# Mutating a nanobody against PqqD

The target is coenzyme PQQ synthesis protein D (PqqD) from a Parcubacteria group bacterium, possibly a single domain of it: MSKTRPLIDDKKAKIGKSSLFKKTDEGLFVVNLKTGLYYTINGSGEHIWLAIKKGKKPRQIVKDLAKRFRIKIEKAEREVVSYLEKLEKEKLIIRCR

The starting binder is a nanobody: QVQLQESGGGLVQAGDSLRLSCAASGRTFSIYAMGWFRQAPGKEREFVAASGSGTLYADSVKGRFTISRNNAKNTVYLQMNSLKPEDTAVYYCVAWLRVASSDSFSPSRERYWGQGTQVTVSS

Predicted complex (target, then binder):
Amino acid sequence: MSKTRPLIDDKKAKIGKSSLFKKTDEGLFVVNLKTGLYYTINGSGEHIWLAIKKGKKPRQIVKDLAKRFRIKIEKAEREVVSYLEKLEKEKLIIRCR
Amino acid sequence: QVQLQESGGGLVQAGDSLRLSCAASGRTFSIYAMGWFRQAPGKEREFVAASGSGTLYADSVKGRFTISRNNAKNTVYLQMNSLKPEDTAVYYCVAWLRVASSDSFSPSRERYWGQGTQVTVSS
């Protein structure tokens, strides 16, 4: 049975140099220095962000997220794919090509 | 909607201190993260400092500038010490409407700017 979603692009993501952030008790407080926009990131988003900062590749982030939040691998993959797309659209991360 | 008015700019010598103020009117101050940007002639506007869940500073001002707030007066401050000619700019206060937290990613698209106050640092 193939109910799998398309394979995640496993090219490494990096926190962009314009992404200034601080971890707080309420999650991540982020400013994009280029656009001047402010962001709050928490929950699974915070976990993904910190994994990117540690240099983990997307497939490893998916596995870690699924284990940590006790969710199916397919759901974790959808969340990571969606989240990376949002971060890239906001220019908070860069994707290696 | 919030309105912002900066004050406290002026002409000073290198090494001097200045304190900028930004008074917010019209809305409960606590629903905003507050910050400062600056723009020098011929350069792009750049981030200086922000006060939200914590504080953030641009590397160029870290250790010299301090952002603080007085919630009773709906005012945010930028204390600027050890000023350098490179700090010469128009300083803008910004308020970002805090987005209700979720278990994911929340951009604050709604933001408000003051009119700016000129700071000039001579050598």

Residues are numbered sequentially along each chain, not by an antibody scheme. All structures and binding effects described here are computed, and none is measured in a laboratory.

The site spans the target's strands around L20–T24, F29–V31 and G36–I41, neighboring loops, and helical residues including G45, Y83, L87 and E90. The binder's CDR2 loop lies near target F29, while CDR3 runs along target Y38–N42. Residues belong to the binder unless marked as the target's.

1. The first mutant is L56V/S101K. L56 rests against target L20, F21, K22, F29 and V31, while S101 only grazes target N42. The prediction is a loss in affinity. V56 reaches only target F29, K101 finds no steady partner, and a salt bridge from R98 to target E26 disappears. Valine is probably too short for this largely nonpolar patch.

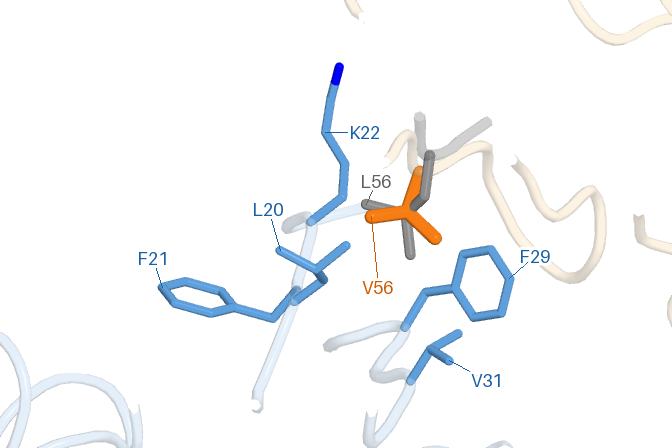
L56V is shown with target L20, F21, K22, F29 and V31, with the old side chain gray, the new one orange and the target blue. Here and below, any dashes link polar atoms that lie close in one sampled model; a bond that most other predictions lack is treated as absent in the text.

2. L56R/R111W changes the same leucine along with R111, which hydrogen-bonds to the backbone of target T35 and G36 and lies against target L37. The computed verdict on binding is strongly unfavorable. No reliable pose emerges, but arginine plausibly suits the greasy patch poorly, and tryptophan cannot reproduce arginine's array of hydrogen-bond donors.

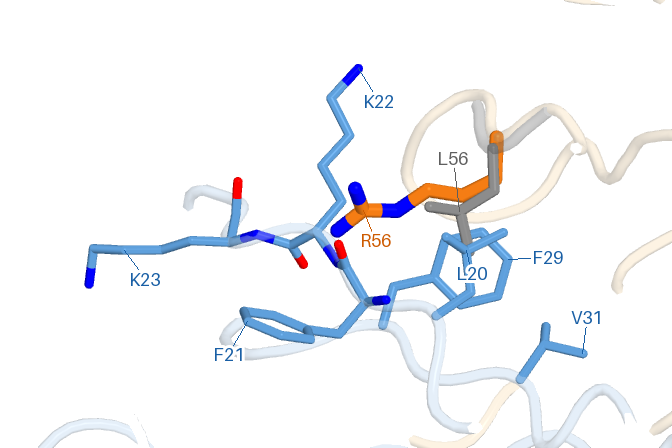
L56R is laid onto the earlier design's pose beside target L20–K23, F29 and V31.

3. S104Q/S108E replaces two serines whose backbones pair with the target's, at N42 and Y38 respectively. Predicted binding is reduced. The pose is uncertain, so crowding by the longer side chains is only a possible explanation.

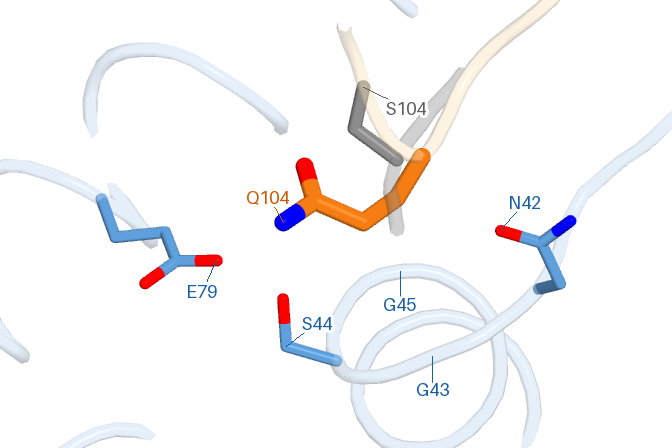
S104Q is shown near target N42, G45 and E79.

4. L56I/F105Q alters L56 and F105, whose ring sits among target Y39, I41, Y83, K86, L87, E90 and L92. Binding is expected to fall far below that of the best design so far. The model cannot place this mutant confidently. A polar amide in a mostly hydrophobic pocket is a likely cost, though isoleucine's different shape may contribute.

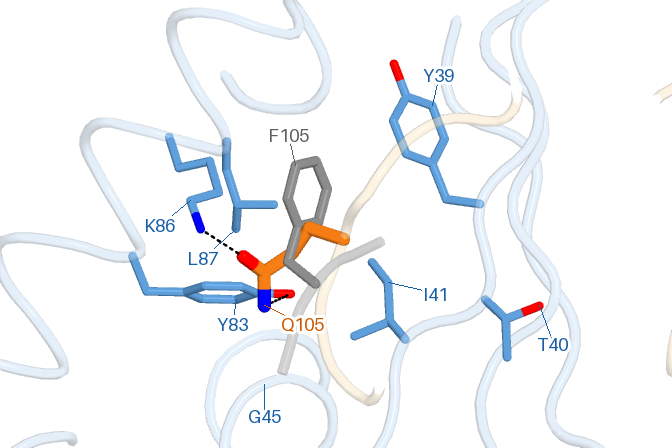
F105Q is shown with target Y39, I41, Y83 and L87.

5. In G54A/S106Y, G54 starts out brushing target T24 and F29, and S106 pairs with the backbone of target T40. The modelled outcome is essentially no change. A54 meets target K22 and F29, while the R98 salt bridge is lost. Y106 keeps the backbone bond, which needs no particular side chain.

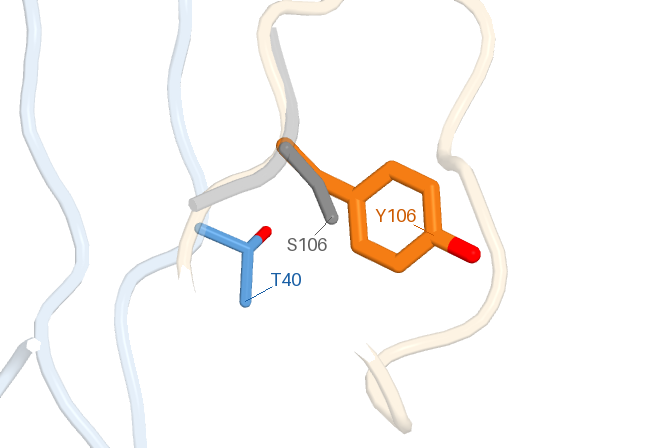
S106Y is shown beside target T40.

6. S104T/F105L changes the serine bonded to target N42 and the phenylalanine in the pocket. The change is predicted to help, and this mutant becomes the best design so far. T104 touches target G45 and Y83, and its backbone bonds to the latter. L105 keeps target Y39, I41, Y83 and L87, and the backbone of S101 bonds to target N42. The smaller leucine may let the loop settle against the helices, but the two mutations cannot be separated.

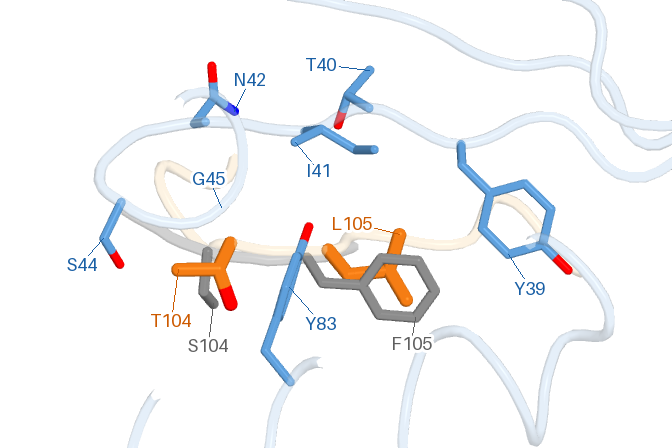
F105L and S104T are shown with target Y39, I41, N42, G45 and Y83.

7. A33Y/R111N replaces an alanine lying against target Y38 and the arginine bonded to target T35 and G36. Affinity probably drops, according to the model. Y33 still meets target Y38, and contacts appear elsewhere, but N111 merely skims target L37. Asparagine seems too short to reach arginine's backbone partners.

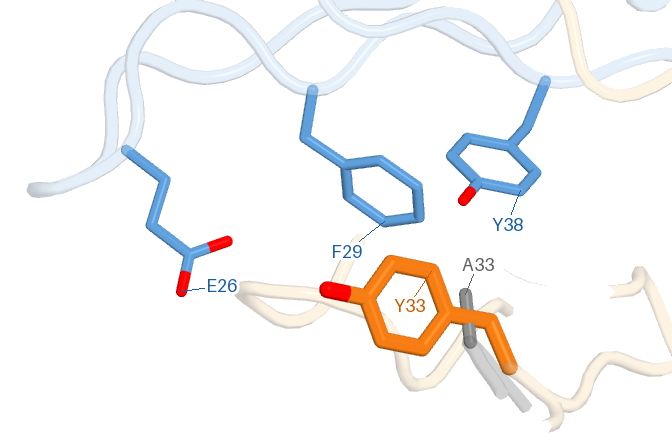
A33Y is shown with target E26, F29 and Y38.

8. S53R/V99S changes S53, which touches target T24 and F29, and V99, which has no steady contact. The computed verdict is favorable, and both mutations are carried forward. R53 stretches across target T24, E26, G27, F29 and T40, hydrogen-bonding to target N42 and the backbone of target E26, L28 and I41. S99 remains unengaged. Arginine's reach and many donors are the likelier explanation, although an indirect effect of S99 is possible.

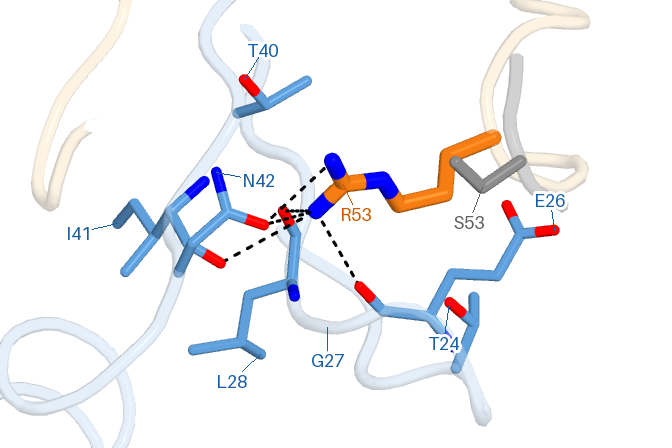
S53R is shown with target T24, E26–L28 and T40–N42.

9. D103L/T104V replaces D103, whose backbone now bonds to target N42, and the threonine beside target G45 and Y83. Predicted binding is greatly reduced. Both residues lose their backbone hydrogen bonds, V104 touches only target Y83, and R53 loses part of its network. Valine is about threonine's size, so this turn may need polar side chains to hold its shape.

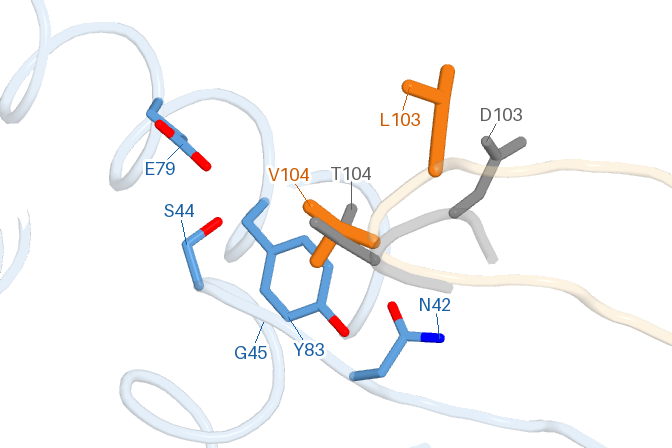
T104V and D103L are shown with target N42, G45 and Y83.

10. D103E/S106Y changes two residues that bond through their backbones, to target N42 and T40 respectively. Binding is expected to stay about level with the best design so far, which is retained. Both bonds survive and pairing with target N42 grows, while T104 leaves target G45. Keeping an acid at 103 appears compatible with the turn.

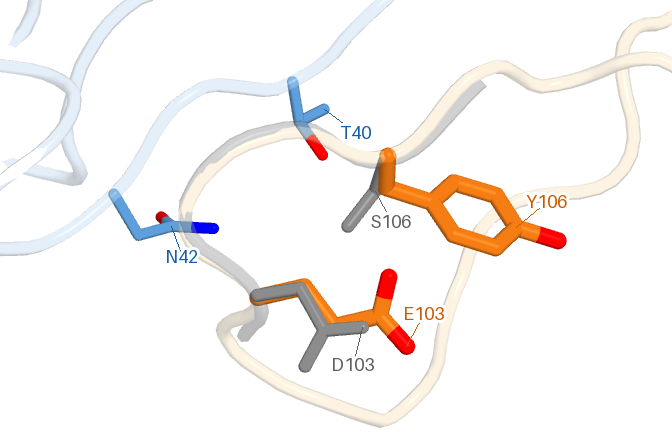
D103E and S106Y are shown with target T40 and N42.

11. R53S/G54S removes the far-reaching arginine and the glycine close to target T24 and F29. The modelled outcome is a large loss. S54 hydrogen-bonds to target K22, but S53 makes only glancing contact, and D103 loses its bond to target N42. S99 is still present, which supports a role for arginine in the earlier gain, though S54 may carry its own cost.

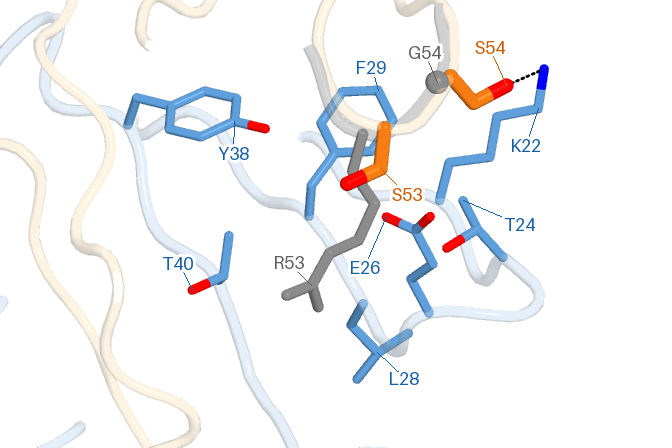
R53S and G54S are shown with target K22, T24, E26, F29 and Y38.

12. Y32N/G54A changes that glycine together with Y32, which has no steady contact. The change is predicted to help, and this becomes the best design so far. A54 rests on target K22 and F29, and N32 grazes target Y38 and T40. T104 pairs with the backbone of target N42, while R53 gives up several hydrogen bonds. The added methyl may fill a small gap, but G54A brought no net gain alongside S106Y, so N32 or the changed surroundings may matter.

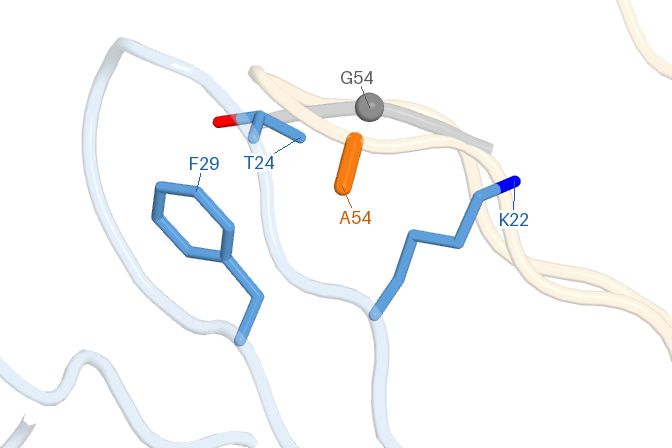
G54A is shown with target K22, T24 and F29.

13. A54R/T104L enlarges the alanine against target K22 and F29 and the threonine bonded to target N42 and Y83. The prediction is a large loss in affinity. R54 forms a salt bridge with target E26 but abandons alanine's contacts. L104 loses the hydrogen bond to target Y83, and L105 shifts away from that residue. Either position may be too confined for its new occupant.

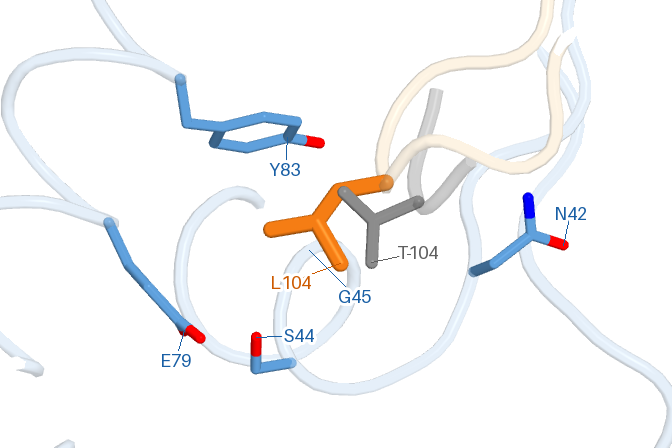
T104L is shown with target N42, G45 and Y83.

14. R109S/R111K replaces the arginine salt-bridged to target E90 and the one bonded to target T35 and G36. The computed verdict is unfavorable. S109 makes no lasting contact, and K111 holds only target T35. Losing the ion pair probably costs something, and lysine keeps the charge without arginine's broad, forked tip.

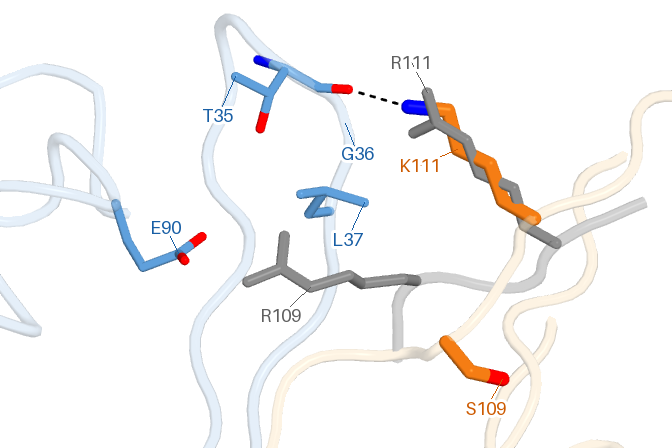
R111K and R109S are shown with target T35–L37 and E90.

15. L56G/L105I changes both interface leucines, L56 on target L20–K22 and L105 in the pocket. Predicted binding is sharply reduced. G56 scarcely reaches the target, and framework residue F47 loses target L20. I105 misses target K86 and L87, and T104 loses its bond to target Y83. Glycine likely leaves a void, while isoleucine, branching nearer the backbone, may fill the pocket less well.

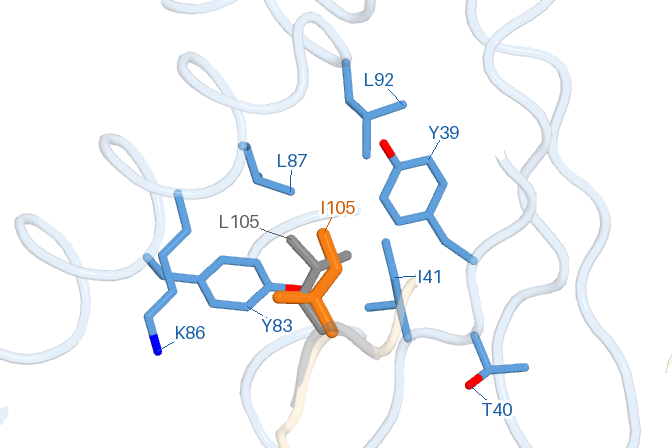
L105I is shown with target Y39, I41, Y83, K86 and L87.

16. A54M/S106K replaces the alanine on target K22 and F29 and the serine paired with target T40. Binding is expected to decrease greatly. M54 adds target T24 and K106 keeps the backbone bond, yet T104 disengages from target Y83. These contacts do not clearly explain so large a loss, though bulk at 54 or positive charge at 106 could contribute.

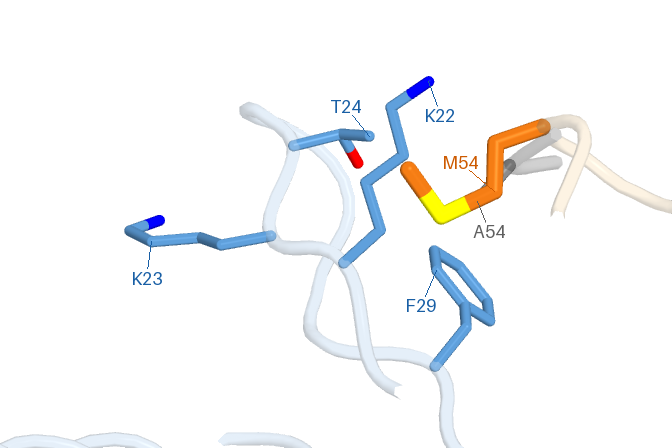
A54M is shown with target K22–T24 and F29.

17. R53D/Y57K changes R53, now lying against target E26 and F29, and Y57, at the edge of target L20. The modelled outcome is a loss. D53 keeps only target F29, and K57 stays peripheral. The short acid may be repelled by target E26.

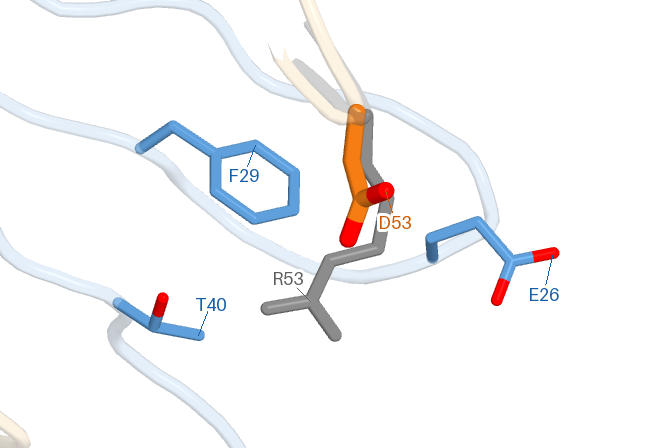
R53D is shown with target E26, F29 and T40.

18. T104S/S106I changes the threonine engaging target N42 and Y83 and the serine paired with target T40. The change is predicted to do little, and neither mutation is kept. The backbone bonds all persist, although S104 no longer nestles against target Y83. Threonine's methyl thus seems dispensable here, and position 106 again accepts a larger uncharged residue.

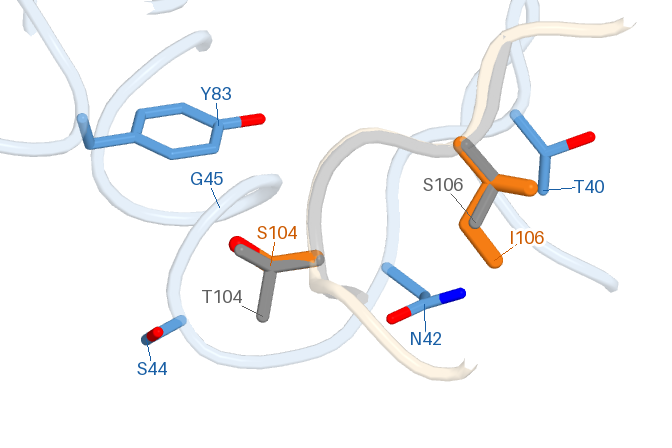
T104S and S106I are shown with target T40, N42, G45 and Y83.

The best design overall is mutant 12, carrying Y32N/S53R/G54A/V99S/S104T/F105L. Its interface is modelled with confidence, and it is predicted to bind far better than the starting nanobody.

Final sequence: QVQLQESGGGLVQAGDSLRLSCAASGRTFSINAMGWFRQAPGKEREFVAASGRATLYADSVKGRFTISRNNAKNTVYLQMNSLKPEDTAVYYCVAWLRSASSDTLSPSRERYWGQGTQVTVSS

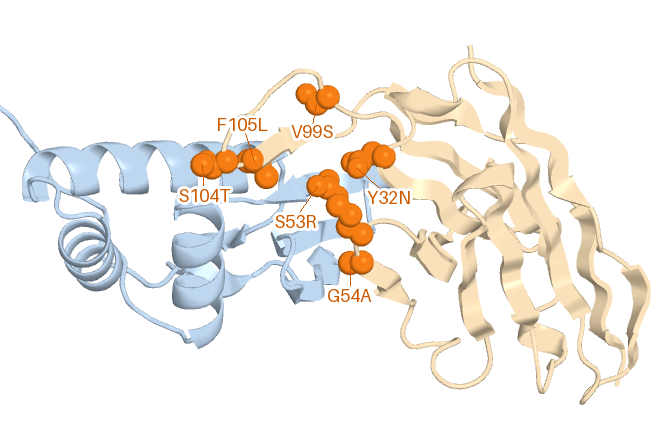
The final complex has the target in pale blue, the binder in pale orange and the side chains that differ from the start as orange spheres.

Against this target, the predictions favor a CDR3 whose backbone pairs with target Y38, T40 and N42, with nonpolar anchors nearby. Leucine suits position 105, in the pocket of target Y39, I41, Y83 and L87, and position 56, on target L20–K22. Position 104 favors a small hydroxyl-bearing residue, 103 an acid, and 54 a small side chain such as alanine, while 106 accepts serine, tyrosine or isoleucine. Arginine is favored at 53 beside target E26 and F29, at 109 opposite target E90, and at 111 against the backbone of target T35 and G36. F37, F47 and W96 also contact the target but remain untested.

Because the mutations come in pairs, each preference is an inference. The predictions argue against shortened or polar anchors, bulk at 54, nonpolar residues at 103 and 104, and replacing those three arginines.